# Design review of a minibinder against a DUF3090 protein

The target was a DUF3090 domain-containing protein from Chloroflexota.

Target sequence: MPRFELDLNPVDHITTDAIGQPGKRVFYIQGVKDDQVVTLIVEKIQIQTLALGVEEFLQEIANRFPHLSAPAAEYDESKMHITPPVDPLFRVGELALAYDSDNDRVILIARELVAEEEMGEDPASMEERAGVVRFWCTRSQIRAMARWGLEVAARGRPLCPYCGEPMDPEGHFCPKRNGHKKH

Starting binder sequence: SNNIYLFEFPPGTKELVKLLQENKDIITDEEREKKSEEYLQKLKEWFEEQRKKGFDEIFKIVKR

Predicted starting complex, target first:
């Protein structure tokens, strides 16, 4: 049995965010149901992986269940920031996605990362005791979280050493480097 | 009864996170980003192969 299991079913909302100084940001997943606020620590790579997986997951559901309406195309970015205080329950080791077809619900399943030093015995036995959180959400909610997560991950772009602004992949217009010409 | 269809990611993400955590004091930001990009490329390739399959091969039914 897991050390604990917690279901937020359904969430009022679910999101991801990164908090901290540039280059030292910590990434989170947060779900809220009524007064329950569950925050989990993740790596940036886990958010990027989740975003890619959510798109494929939703496409396959749409293929299998062609009568479903499309999930919402837009979301309100102002409502995607996590809610303080940030008090994470655990660091995520494994993420999975599931679909409940009878209720048209997506389940984001997060399993606690068990450190090797805590796995001094049989690793399979320790994994069975890892904490588990399940966020039950709509297809629109998980899509919004995934797309917002890519935006949050992208904001960690390197800072320009001359002006301190984030640099785009194509470059950026830097007033200090360009000698007061700005175009 | 209700069916739940499970879509697990390849197991490499957990192993990568463990590696990054175990080496947090010695791995450079460049090494961290390179490992992450290599994994993401593998994941994209994995999904391209999954698209050749149908729903019943990609998802597995689990008991509620």
């Amino acid at each position: 049995m897991p050390r604990f299991e917690l279901d937020l079913n359904p969430v009022d909302h679910i999101t991801t965010d990164a908090i901290g100084q540039p280059g030292k940001r910590v990434f989170y997943i947060q779900g809220v149901k009524d007064d329950q606020v569950v925050t989990l620590i993740v790596e940036k790579i886990q958010i990027q992986t989740l975003a890619l997986g959510v798109e494929e997951f939703l496409q396959e559901i749409a293929n299998r269940f062609p009568h479903l309406s499309a999930p919402a195309a837009e979301y309100d970015e102002s409502k995607m920031h996590i809610t303080p205080p940030v008090d994470p329950l655990f660091r995520v080791g494994e993420l999975a996605l599931a679909y409940d077809s009878d209720n048209d619900r997506v389940i984001l399943i997060a399993r606690e990362l068990v450190a090797e030093e805590e796995m001094g015995e049989d690793p399979a036995s320790m994994e069975e005791r890892a904490g588990v959180v399940r966020f039950w959400c709509t297809r629109s909610q998980i899509r919004a979280m995934a797309r917002w997560g890519l935006e949050v991950a992208a904001r960690g772009r390197p800072l320009c050493p001359y002006c301190g602004e984030p640099m785009d992949p194509e470059g950026h217009f830097c007033p200090k480097r360009n000698g007061h010409k700005k175009h | 009864s209700n069916n739940i269809y499970l879509f697990e990611f390849p197991p490499g993400t957990k192993e990568l996170v463990k590696l990054l955590q175990e080496n947090k004091d010695i791995i450079t930001d460049e090494e961290r980003e390179k490992k992450s990009e290599e994994y993401l490329q593998k994941l994209k390739e994995w999904f391209e192969e999954q698209r050749k399959k149908g729903f019943d091969e990609i998802f597995k039914i689990v008991k509620r």

All structures and changes in binding described here were predicted by a computational model, not measured.

## The first strand and first helix

Trial 1 combined Ile4Arg and Tyr5Val in the binder's first strand, and the predicted effect was strongly negative. Ile4 had rested against target Asp100 and Ile107; arginine kept Ile107 but exchanged Asp100 for Trp136. Val5 retained the backbone hydrogen bond to target Tyr99 and touched Phe57 instead of Ser101. Placing a charge beside hydrophobic groups and removing an aromatic ring could both have been costly. The starting sequence remained the working design.

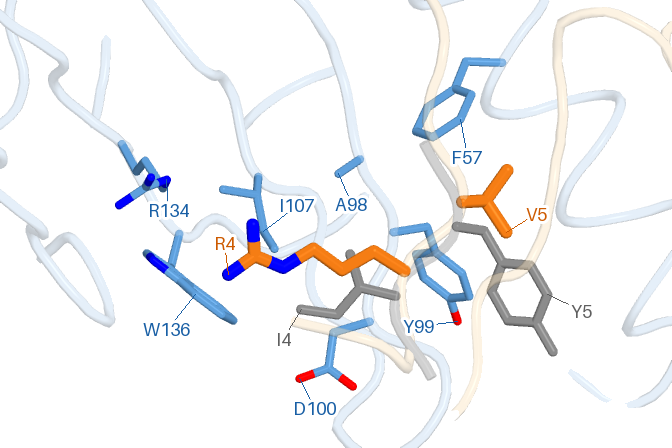
Ile4Arg and Tyr5Val near target Phe57, Tyr99, Asp100, Ile107 and Trp136, with old side chains gray, new ones orange and target residues blue. Throughout, dashed lines are the polar contacts of just the one model drawn; only those that persist from model to model count as bonds in the text.

Trial 2 made Leu20Phe and Gln21Tyr in the first helix, a pair favored by the calculation. Leu20 had made no consistent contact, whereas Phe20 reached target Glu43 and Ile45. Tyr21 gave up the glutamine's hydrogen bond to target Glu43, stayed against Arg91 and added Leu113. The larger side chains plausibly covered more of the target's surface. Both substitutions entered the working design.

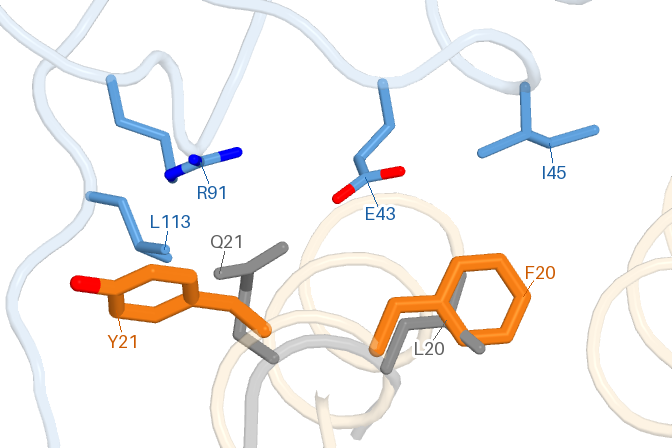
Leu20Phe and Gln21Tyr with target Glu43, Ile45, Arg91 and Leu113.

Trial 3 was the reversal Tyr21Gln, and its predicted effect was neutral. Glutamine lost target Leu113 but formed hydrogen bonds to Glu43 and Arg91, apparently an even trade. Because this variant differed from the start only by Phe20, it pointed to that residue as the main source of the preceding gain. The working design kept Tyr21.

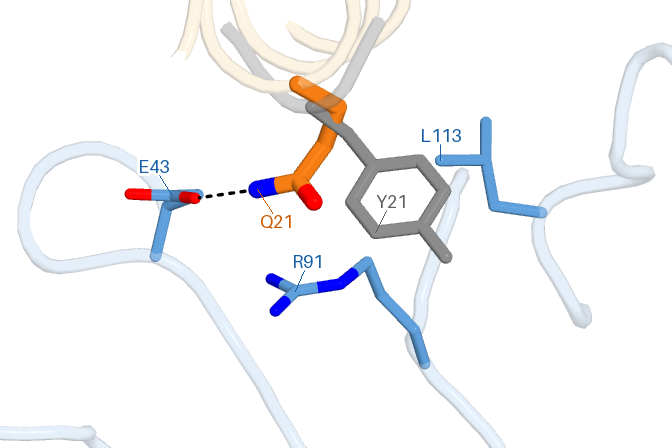
Tyr21Gln beside target Glu43, Arg91 and Leu113.

In trial 4, Lys18Arg in the same helix was neither favored nor disfavored. Both side chains lay against target Leu113 and formed a salt bridge with Glu127. Arginine also donated a hydrogen bond to the backbone of target Val114, without evident benefit, and Lys18 stayed.

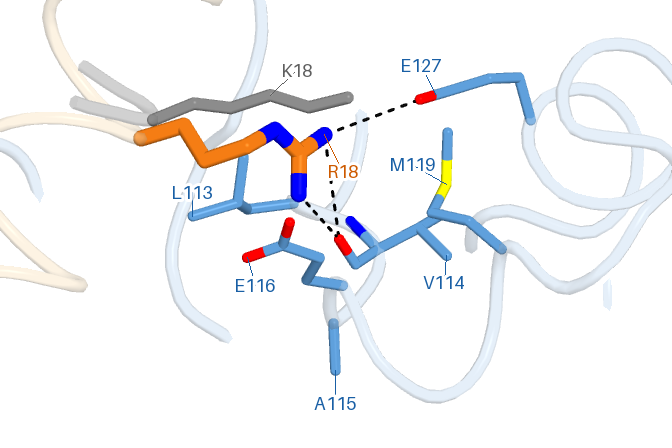
Lys18Arg near target Leu113, Val114 and Glu127.

## The second helix, its adjoining loop and the first strand

Trial 5 introduced Phe47Tyr in the second helix and left predicted binding about the same. Either ring covered Leu52, Gly53 and Glu56 on a target helix. The added hydroxyl found no hydrogen-bonding partner on the target, suggesting that the ring was the useful part. Phe47 was retained.

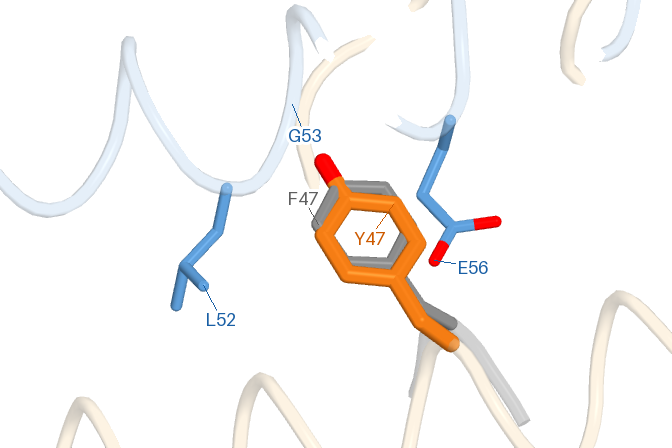
Phe47Tyr against target Leu52, Gly53 and Glu56.

The calculation disfavored trial 6, Phe55Arg in the loop after that helix. Phenylalanine had lain against target Glu56 and Glu60, and arginine formed salt bridges with both. Exposed ion pairs compete with water, so these may have been worth less than the ring's packing. Binder Phe59 also lost its backbone hydrogen bond to target Arg64. The substitution was dropped.

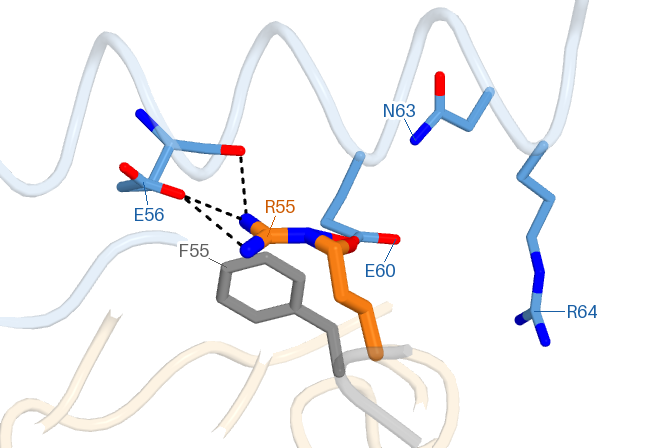
Phe55Arg with target Glu56, Glu60 and Arg64.

Trial 7 paired Ile4His in the first strand with Arg51His in the second helix, and the predicted effect was negative. His4 still touched target Asp100 but no longer Ile107, while His51 replaced a salt bridge to target Glu56 with a hydrogen bond. Reduced hydrophobic contact, lost charge pairing or both could account for the result. Neither histidine was kept.

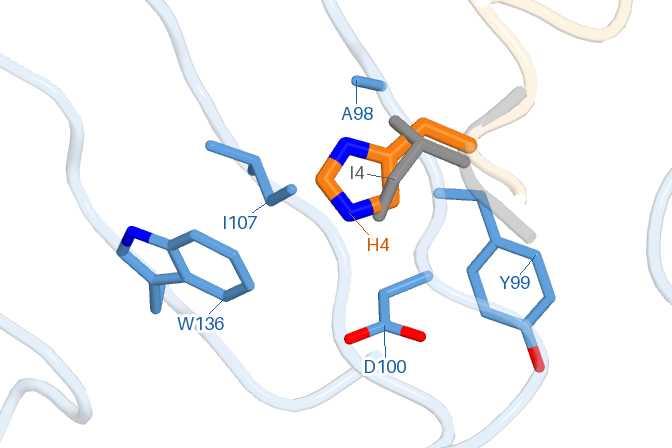
Ile4His near target Asp100, Ile107 and Trp136.

Asp56Leu, the loop substitution of trial 8, was disfavored by the calculation. The binder's aspartate had formed a salt bridge with target Arg64, which leucine only grazed. A useful charge pair seems to have been surrendered for almost no packing, and Asp56 stayed.

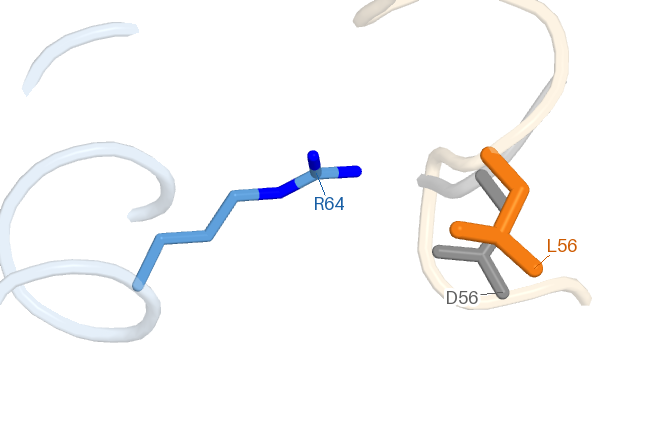
Asp56Leu beside target Arg64.

## The contact faces of the helices

Trial 9 combined Tyr21Gln and Glu22Asp in the first helix, with a neutral predicted effect. Gln21 again traded contact with target Leu113 for a hydrogen bond to Glu43. Binder Glu22 had bonded to the backbone of target Glu116 while sitting near its negative charge. Asp22 lost that bond and lay near target Glu117, so the likely repulsion had merely moved. The working design was unchanged.

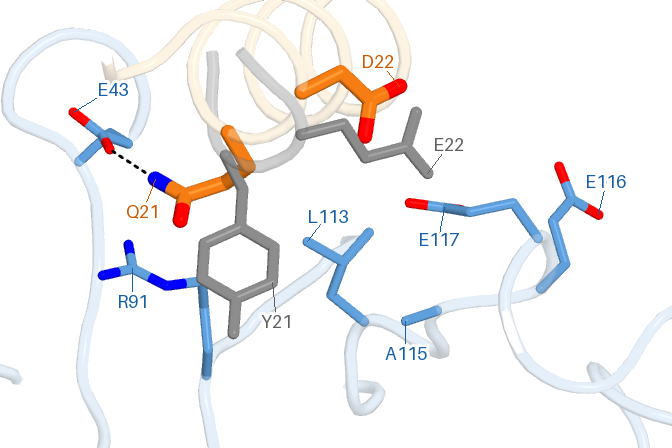
Tyr21Gln and Glu22Asp with target Glu43, Arg91, Leu113, Glu116 and Glu117.

For trial 10, Leu43Asn in the second helix, the predicted effect was positive. Leucine had touched target Thr49 and Leu52; asparagine left Leu52 but stayed against Thr49 and formed a hydrogen bond with it. An amide suits a threonine hydroxyl, which may explain the gain. Other shifts could have contributed, as binder Pro10 now met target Thr49 and binder Leu16 met target Ile45. Asn43 joined the working design.

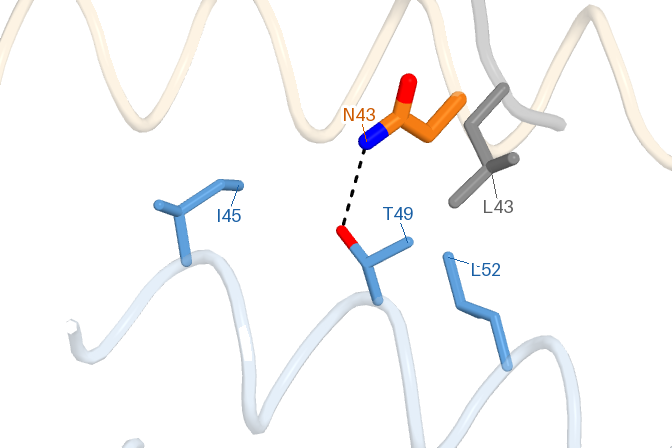
Leu43Asn near target Ile45, Thr49 and Leu52.

## The strands and surrounding contacts

Trial 11 placed Phe7Trp in the first strand and was disfavored by the calculation. Tryptophan preserved the packing against target Gly53, Glu56, Phe57 and Leu97, along with the backbone hydrogen bond to Leu97, so its own contacts did not explain the result. Its bulk may have displaced other residues, since binder Phe55 lost target Glu56 and binder Phe59 lost target Ile61. Phe7 was retained.

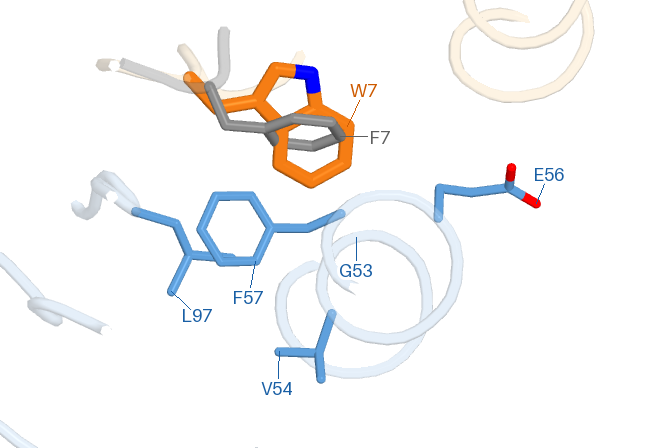
Phe7Trp among target Gly53, Glu56, Phe57 and Leu97.

Phe7Lys and Tyr21Asn together had a negative predicted effect in trial 12. Lys7 kept the strand pairing and gained a salt bridge to target Glu60, but no longer covered Gly53 or Glu56. On the first helix, Asn21 held target Leu113 while losing Arg91 and Ala115. The loss of either ring could have been responsible, and both substitutions were discarded.

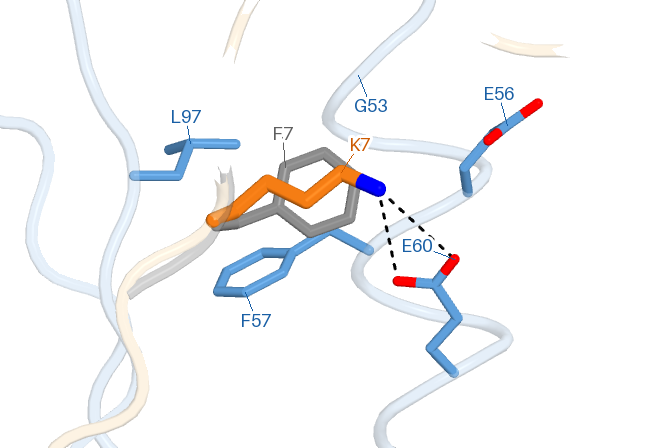
Phe7Lys with target Gly53, Glu56, Phe57, Glu60 and Leu97.

The calculation was indifferent to Tyr5Phe in trial 13. Like tyrosine, phenylalanine lay against target Phe65 and Ser101 and paired through its backbone with Tyr99. The hydroxyl therefore appeared dispensable, although the working design kept Tyr5.

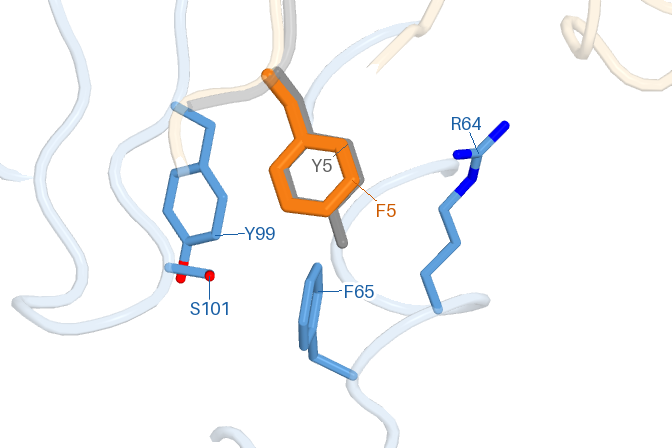
Tyr5Phe beside target Phe65, Tyr99 and Ser101.

Trial 14 joined Phe9Met, in the loop after the first strand, with Phe59Trp in the second strand; the predicted effect was neutral. Met9 kept target Thr49 and Leu50 and exchanged Leu97 for Gly53. Trp59 still covered target Phe57, Glu60, Ile61 and Arg64 and reached Tyr99, but lost the backbone hydrogen bond to Arg64. Both hydrophobic replacements may have been tolerated, or their effects may have cancelled. Neither was carried forward.

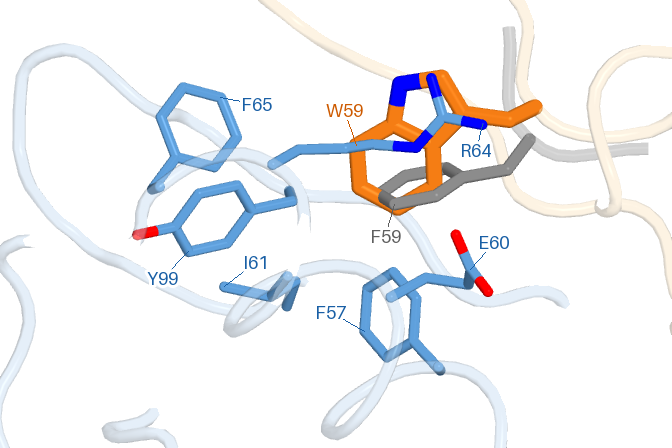
Phe59Trp among target Phe57, Glu60, Ile61, Arg64 and Tyr99.

In trial 15, Asn3Ser and Tyr5Val were disfavored as a pair. Asn3, just before the first strand, had formed hydrogen bonds with target Ser101 and Asp102, whereas serine only brushed Tyr99 and Asp100. Val5 lost the tyrosine's packing and its backbone bond to target Tyr99, suggesting that this end of the strand had loosened. Tyr5Val had also appeared in trial 1, but its individual cost was not isolated in either case. The pair was dropped.

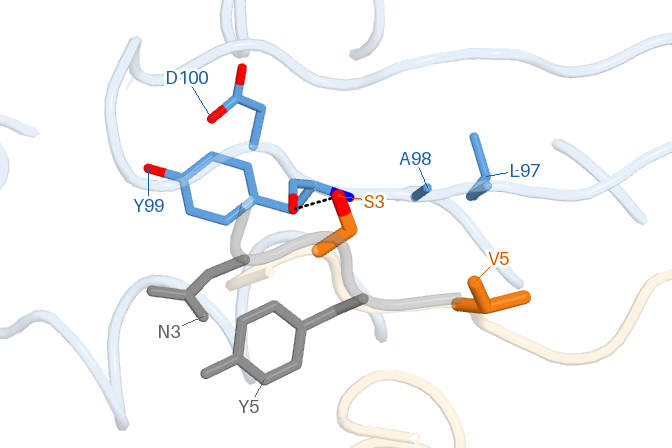
Asn3Ser and Tyr5Val near target Leu97, Ala98, Tyr99 and Asp100, with the old binder superimposed on the new pose.

Trial 16 made Phe9Asp and Arg51Tyr, and the predicted effect was negative. Asp9 formed a hydrogen bond to the backbone of target Leu95 but abandoned the packing against Thr49, Leu50 and Leu97. On the second helix, Tyr51 touched target Glu56 without the former salt bridge. A carboxylate probably suited the leucine-lined patch poorly, though the lost charge pair could also have mattered. Neither substitution was adopted.

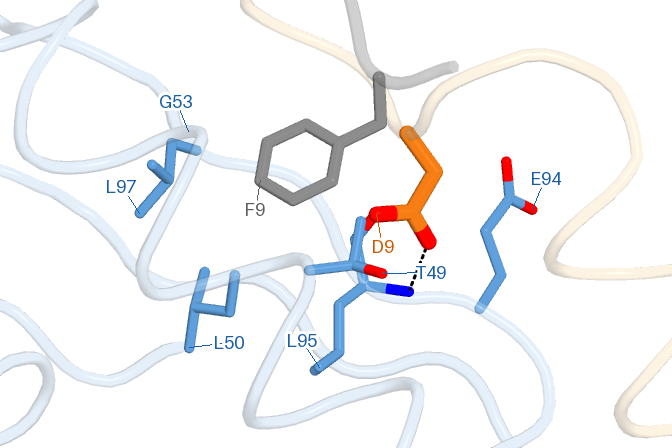
Phe9Asp with target Thr49, Leu50, Leu95 and Leu97.

The calculation disfavored Phe7Ile with Val17Ile in trial 17. Ile7 held target Phe57 and Leu97 but, like lysine, lost Gly53 and Glu56. On the first helix, Ile17 kept target Glu43 and Gln46 and added Leu113. The contacts made the missing ring the likelier cause, although Val17Ile was not tested alone. The working design stayed as it was.

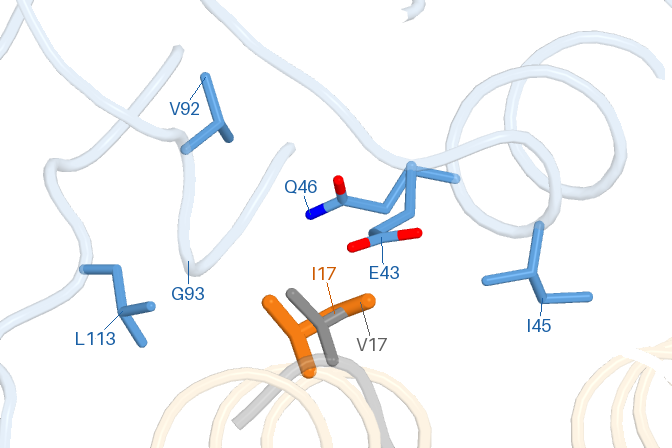
Val17Ile near target Glu43, Gln46 and Leu113.

## The interface as a whole

The best design carried Leu20Phe, Gln21Tyr and Leu43Asn. It was strongly favored over the start by the calculation, and its interface was predicted with confidence.

Final binder sequence: SNNIYLFEFPPGTKELVKLFYENKDIITDEEREKKSEEYLQKNKEWFEEQRKKGFDEIFKIVKR

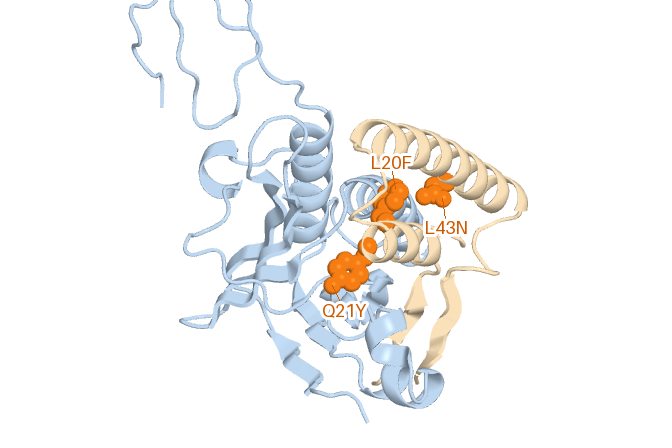
The final complex, with the target pale blue, the binder pale orange and the side chains that differ from the start as orange spheres.

The predictions favored a binder whose first strand paired with the target backbone at Leu97 and Tyr99, with large hydrophobic side chains along and around it. Phenylalanine appeared the best fit tried at binder position 7, spanning target Leu97 and the helix around Gly53. Either tyrosine or phenylalanine served at position 5, and positions 9 and 59 accepted methionine and tryptophan together.

On the binder's helices, the predictions favored an aromatic ring at position 20 beside target Glu43 and a small amide at position 43 bonding to target Thr49. Binder position 18 accepted lysine or arginine, position 21 tyrosine or glutamine, and position 47 phenylalanine or tyrosine. In the loop after the second helix, a ring was preferred at 55 and an acid at 56, facing target Arg64. Binder Arg51, opposite target Glu56, also seemed worth keeping.

The clearest changes to avoid in the binder were tryptophan at 7, arginine at 55 and leucine at 56, each disfavored alone. Paired substitutions argued less directly against removing the rings at 5 and 7, shortening Asn3, or placing polar or charged groups at 4 and 9. In these predictions, no variant that traded a phenylalanine's packing for a new salt bridge or hydrogen bond was favored.